Review of a minibinder against a HigA family antidote protein

A methionine on a loop near the N terminus stands out in this site, which otherwise sets a small hydrophobic patch among helical arginines. The target is a bacterial addiction module antidote protein of the HigA family.

Target sequence: MAIKIGMKPPHPGGFIRRSVLPDGLSVTGAARALGIGRPALSNLLNEKASLSPEMALRIEKAFGVKMDTLLRLQARYDARRMREREQDISVDKYVLA

Starting binder, 63 residues: DDEEEERRRERRAFERALIKALDDMENDELADILLEELFPDEPKDPEEGIKRLKEFIEKKKKQ

Here is the predicted structure of the unmutated complex.
Amino acid sequence: MAIKIGMKPPHPGGFIRRSVLPDGLSVTGAARALGIGRPALSNLLNEKASLSPEMALRIEKAFGVKMDTLLRLQARYDARRMREREQDISVDKYVLA
Amino acid sequence: DDEEEERRRERRAFERALIKALDDMENDELADILLEELFPDEPKDPEEGIKRLKEFIEKKKKQ
């Protein structure tokens, strides 16, 4: 993927897997450090689950990336994903009678 | 292989630099603008994003 302005936002789970977790730390080791079950972390890192505020705080405490940074990334990802599905959602503007 | 490894290394370097930049920002508005320009809701012209960032930085300098 070429790096440029205007890129598609990455899923936070993949971002954390590639760039937040220390090199060489296993998923099992990371889950232990975060105080969670391995399946929950694996789902996030494999981009099967969204990043929750609680998980973002745990990652900040364990690995030093601020929760605010991680949650901003989640928000960008969700917004872009929803724009890609905009045609699937049909809702009229609310008008007061 | 070598091209794939270089792309992976570039992506990681970019992402780590982004983390550092965002973590060091005390201004939530600047952080939001940076992410909006890098990862817009809709595909946008990259040069317009750069222009918008420059204008915000100049505006912030005057405050």

All structures and effects on binding here are computed, so they are plausible estimates and not measurements.

At the start, the binder's first helix lies against target F15, R18, S19 and the V65 to T69 stretch. Its second helix faces target R72 and R76, and the following loop meets target G6 to P10. Each variant is made from the running best, and its edits carry forward only where stated.

The first variant combines R7->V, R11->V and F14->M in the first helix. R7 grazes target M1, R11 rests against the like-charged target R18, and F14 lies on target I3 and M7. The edits weaken predicted binding, and no reliable pose remains. Losing the aromatic ring may matter, but its effect is not isolated.

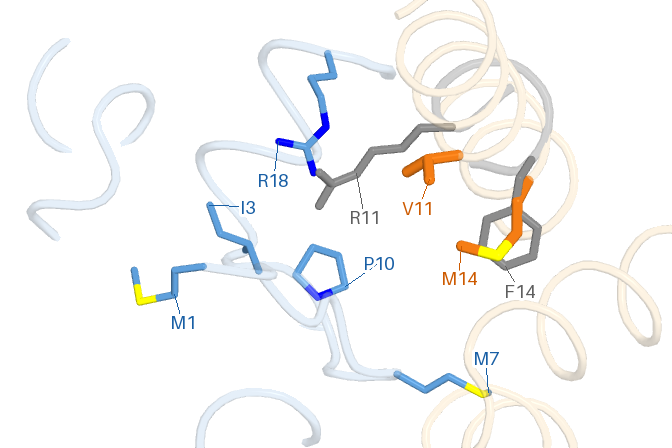
R11->V and F14->M near target I3, M7 and R18, with old side chains gray, new ones orange and target residues blue. The close-ups each come from a single predicted structure, whose polar contacts are dashed; the text follows the consensus of the predictions, so the two can differ.

P43->K replaces a loop proline that leans on target R80. With this edit, the binder is expected to bind about as before. The lysine only brushes R80, while binder D41 gains a salt bridge to target R83, which may offset the loss.

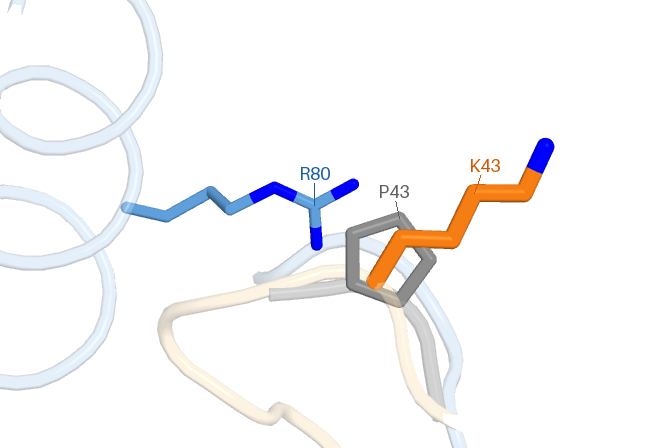
P43->K beside target R80.

D28->E, L35->Y and F39->Y span the second helix and following loop. D28 pairs with target R72, L35 lies against target R72 and R76, and F39 nestles among target M7 to P10 and L73. Should these edits be made, recognition is predicted to deteriorate. The binder has no dependable placement, perhaps because tyrosine is too bulky at position 35.

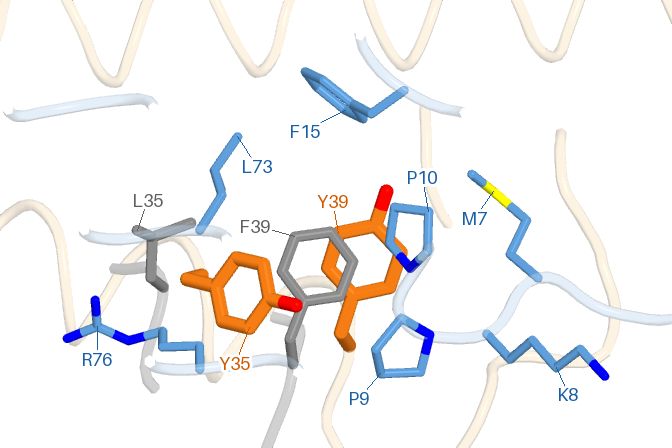
F39->Y and L35->Y among target M7 to P10, L73 and R76.

E15->R, R16->K and D23->L alter the first helix. E15 forms a salt bridge with target R18, R16 skims target S19 and L21, and binder D23 hydrogen bonds to target K66 and T69. The combination weakens modelled binding and leaves the pose uncertain. Repulsion from R18 and lost hydrogen bonds are both plausible causes.

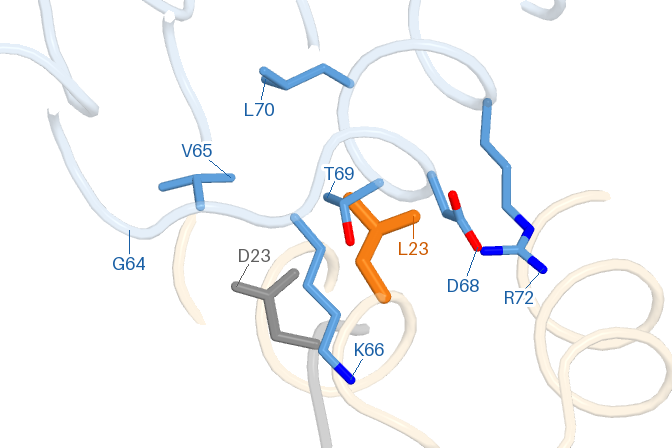
D23->L near target K66 and T69, with the variant laid onto the earlier design's pose.

Next come R11->W, R12->S and L35->Q. R11 sits against target R18, R12 bonds to that residue's backbone and to target D23, and L35 covers target R72 and R76. So edited, the binder is predicted to bind less readily. No trustworthy pose emerges, though glutamine may suit the arginines' hydrocarbon stems less well than leucine.

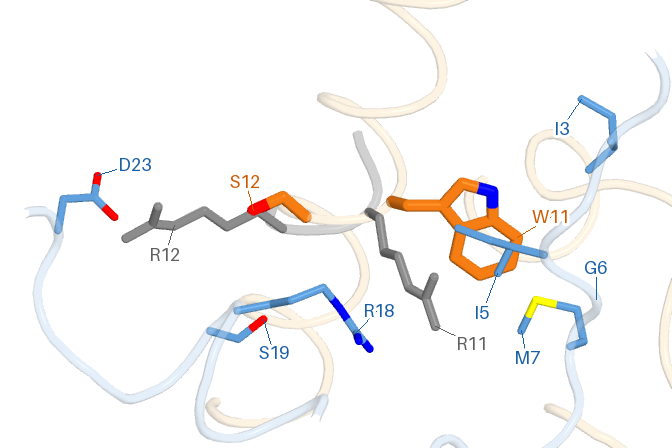
R12->S and R11->W near target M7, R18 and D23.

E10->H, L35->Y and E36->R change that same leucine along with helical glutamates that lightly touch target I3 and R76, respectively. If they are made, recognition is expected to worsen. The contacts cannot be read with confidence, but a bulky ring and an added positive charge could each sit badly near R76.

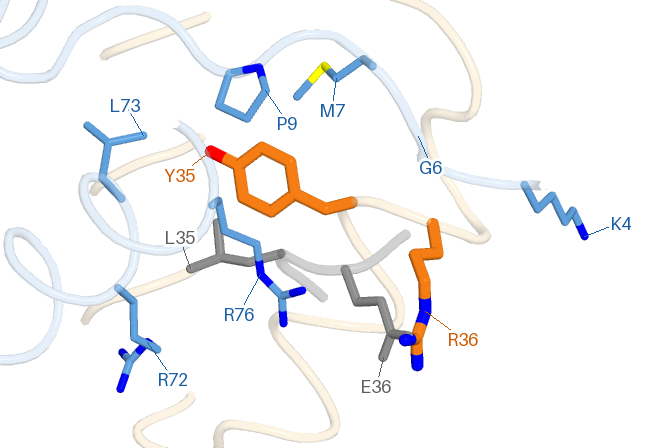
L35->Y and E36->R near target R72, L73 and R76.

E15->Q changes the glutamate that rests on target F15, hydrogen bonds to target S19 and pairs with target R18. This edit alone weakens predicted binding, leaving no settled pose. Glutamine keeps the size but drops the charge, which suggests that the salt bridge matters.

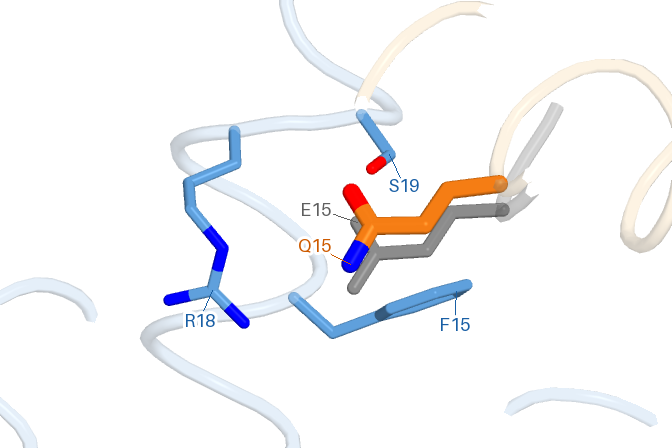
E15->Q beside target F15, R18 and S19.

R7->L replaces the first-helix arginine that grazes target M1. Carrying it, the binder is predicted to bind much as before. The leucine finds no lasting contact, so little seems to be lost or gained.

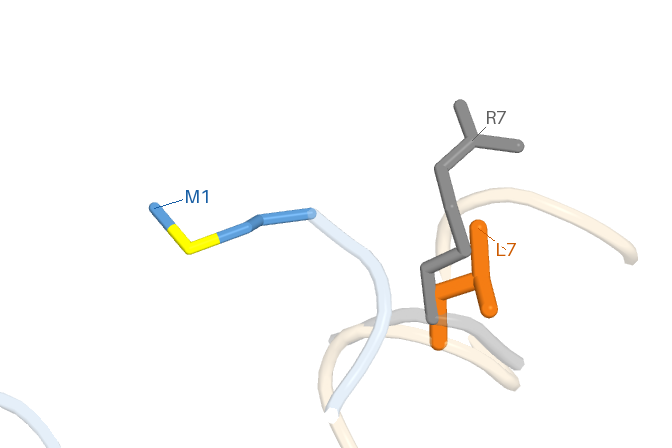
R7->L near target M1.

F39->Y now comes alone, at the loop ring lying among target M7, K8, P9, P10 and L73. Should it be made, recognition is predicted to improve, and it carries forward. Tyrosine keeps that packing except at K8, along with a backbone hydrogen bond to target R76, and binder E42 now meets target R83. The contacts do not clearly explain the gain, but the earlier setback involving this edit probably arose from its companions.

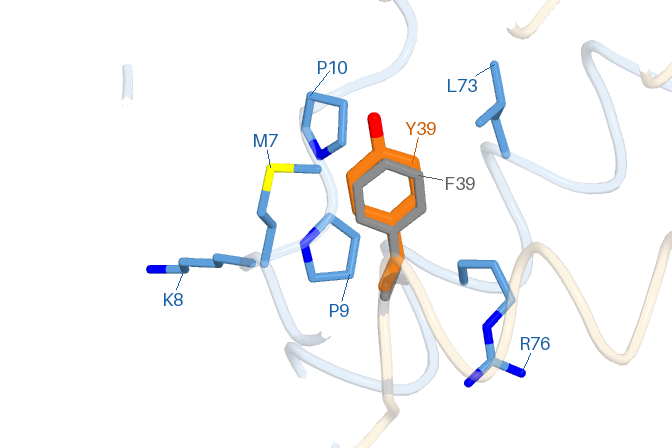
F39->Y among target M7 to P10, L73 and R76.

R11->Q, N27->D and D28->P follow. R11 lies against target M1 and R18, N27 has no stable contact from its loop, and D28 pairs with target R72. The edits strengthen predicted binding and join the running best. Q11 still touches R18, D27 stays free, and P28 gives up the salt bridge. Relief of charge repulsion may help, as may a proline stiffening the start of the second helix.

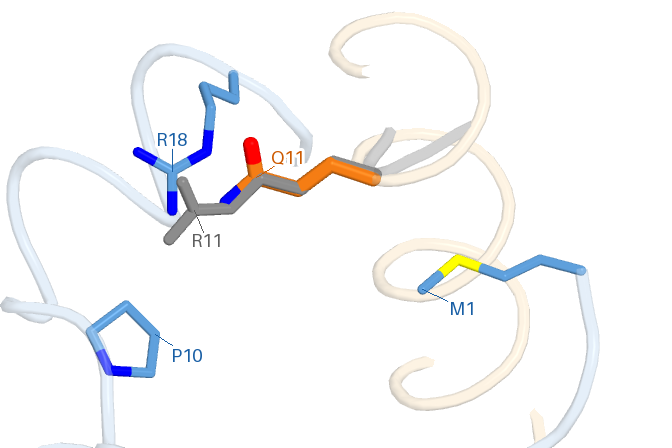
R11->Q near target M1, P10 and R18.

D23->S shortens the binder's first-helix aspartate that hydrogen bonds to target T69 and the backbone of target K66. With serine there, the binder is predicted to bind far less readily. S23 only brushes K66, and the second helix loses some packing on target R72 and R76. The aspartate probably anchors this end of the interface.

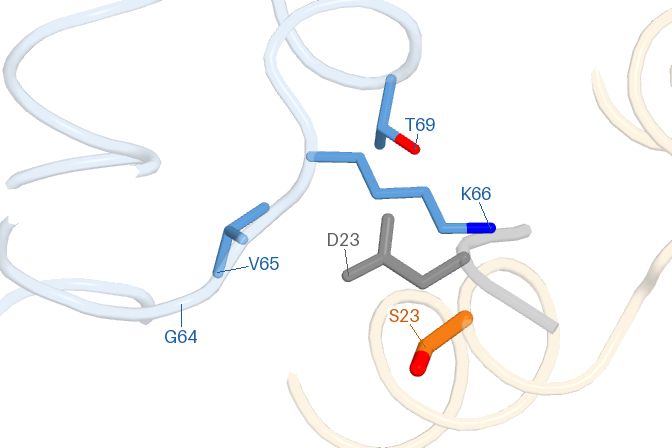
D23->S beside target V65, K66 and T69.

K44->I changes a loop lysine with no regular target contact. If it is made, recognition is expected to improve, and the edit is kept. I44 forms a backbone-to-backbone hydrogen bond with target M7, and binder D45 pairs with target K4, while binder E37 loses its backbone bond to target G6. The branched side chain may favor an extended backbone that realigns the loops.

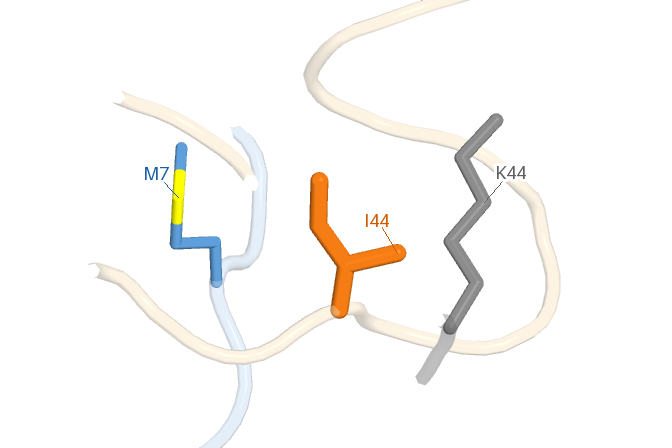
K44->I beside target M7, with the old binder laid onto the new pose.

R7->F, R12->K and E36->D come together. At this stage R7 has no steady partner, R12 leans on target R18, and E36 skims target R76. The edits strengthen modelled binding and carry forward. F7 covers target I5 and M7, K12 pairs with target D23, and both D36 and binder D32 form salt bridges with R76. Hydrophobic cover and charge pairing could each contribute.

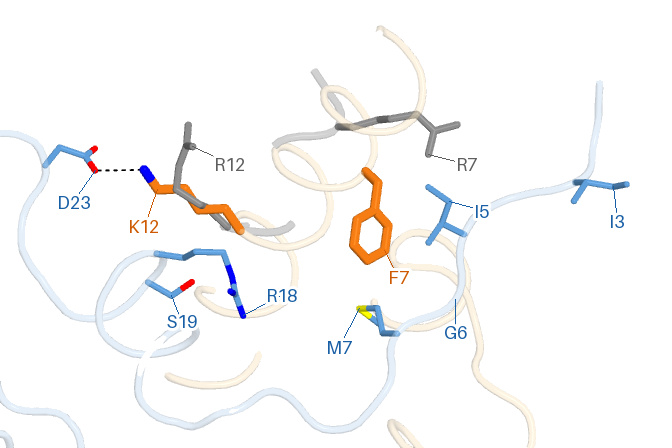
R12->K and R7->F near target I5, M7, R18 and D23.

D24->N neutralizes a first-helix residue with no persistent target contact. The binder is then expected to bind about as before. The asparagine also stays free, which probably explains the indifference.

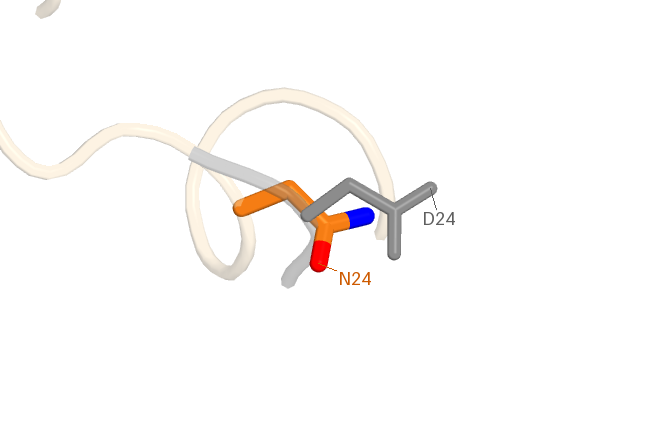
D24->N, with no target residue close enough to be drawn.

E15->P replaces the glutamate engaging target F15, R18 and S19. Should it be made, recognition is predicted to deteriorate sharply. Proline keeps only the F15 contact, and binder F7 comes away from target I5 and M7. The missing charge is probably compounded by distortion of the helix.

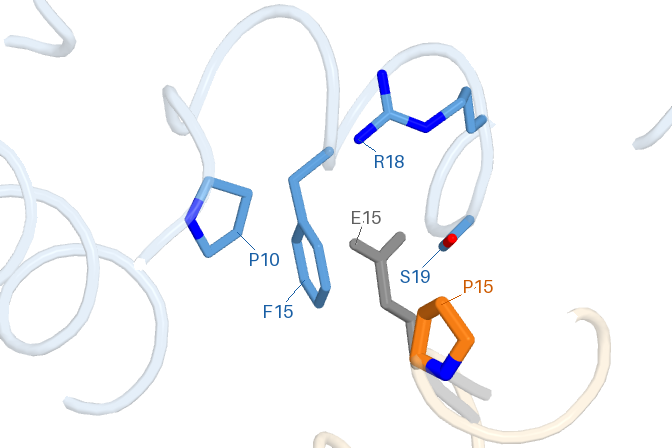
E15->P near target F15, R18 and S19.

D2->P, D24->N and D45->S change first-helix aspartates that lack steady contacts and a loop aspartate resting on target K4. They leave predicted binding essentially unchanged. P2 and N24 stay free, and S45 just reaches target G6 and M7, so the contact from D45 appears dispensable.

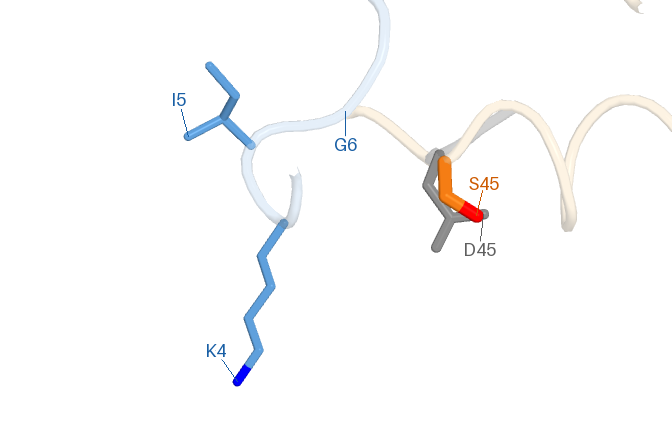
D45->S near target K4, I5 and G6.

R16->K, D41->E and I50->M fall in the first helix, the loop and the third helix. R16 pairs with target D23, D41 grazes target R80, and I50 now has no stable contact. With these edits, the binder is predicted to bind much as before. K16 loses the salt bridge, E41 still grazes R80, and M50 stays free. These positions seem peripheral, though a new backbone hydrogen bond from binder Y39 to R80 may compensate.

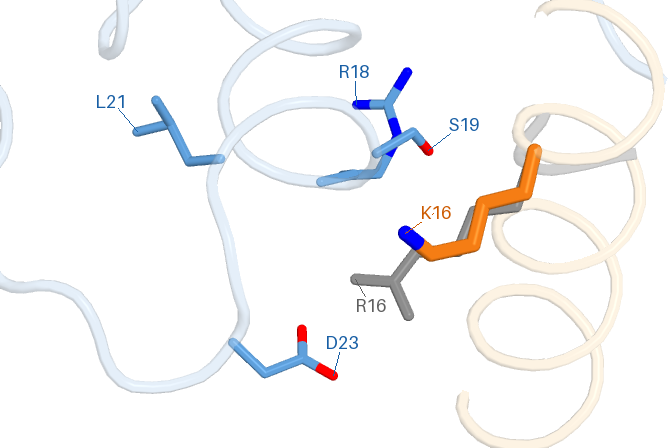
R16->K near target S19, L21 and D23.

The best design overall carries R7->F, R11->Q, R12->K, N27->D, D28->P, E36->D, F39->Y and K44->I. It is predicted to bind far better than the start, with a confidently modelled interface.

Final sequence: DDEEEEFRREQKAFERALIKALDDMEDPELADILLDELYPDEPIDPEEGIKRLKEFIEKKKKQ

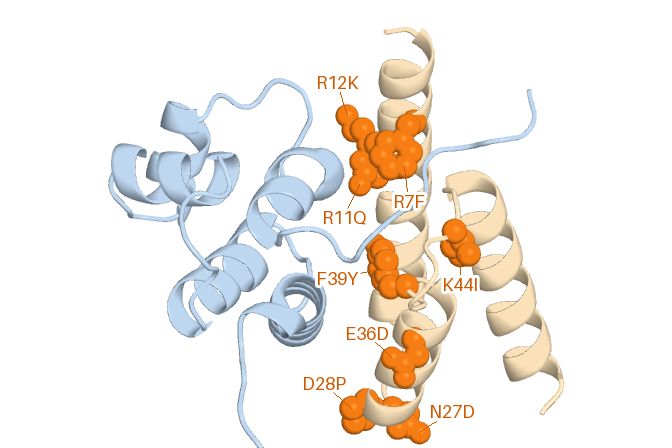
The whole final complex, with the target pale blue, the binder pale orange and side chains that differ from the start as orange spheres.

The predictions favor a binder anchored by acids, with glutamate at 15 facing target R18 and S19 and aspartate at 23 beside target K66. Along the target's M7 loop, they favor tyrosine at binder position 39 and isoleucine at 44, whose backbone pairs with M7. Each of these preferences rests on an edit made alone.

Grouped edits give softer support for binder F7 and F14 over target M7, a neutral Q11 beside target R18, and K12 toward target D23. The same goes for L35 flanked by acids against target R72 and R76. Binder I19 covers target F15 and V65 but is untested, while binder positions 24, 43 and 45 tolerate the replacements tried. The predictions argue against removing either anchoring acid or putting proline in the middle of the first helix and, less certainly, against tyrosine or glutamine at 35.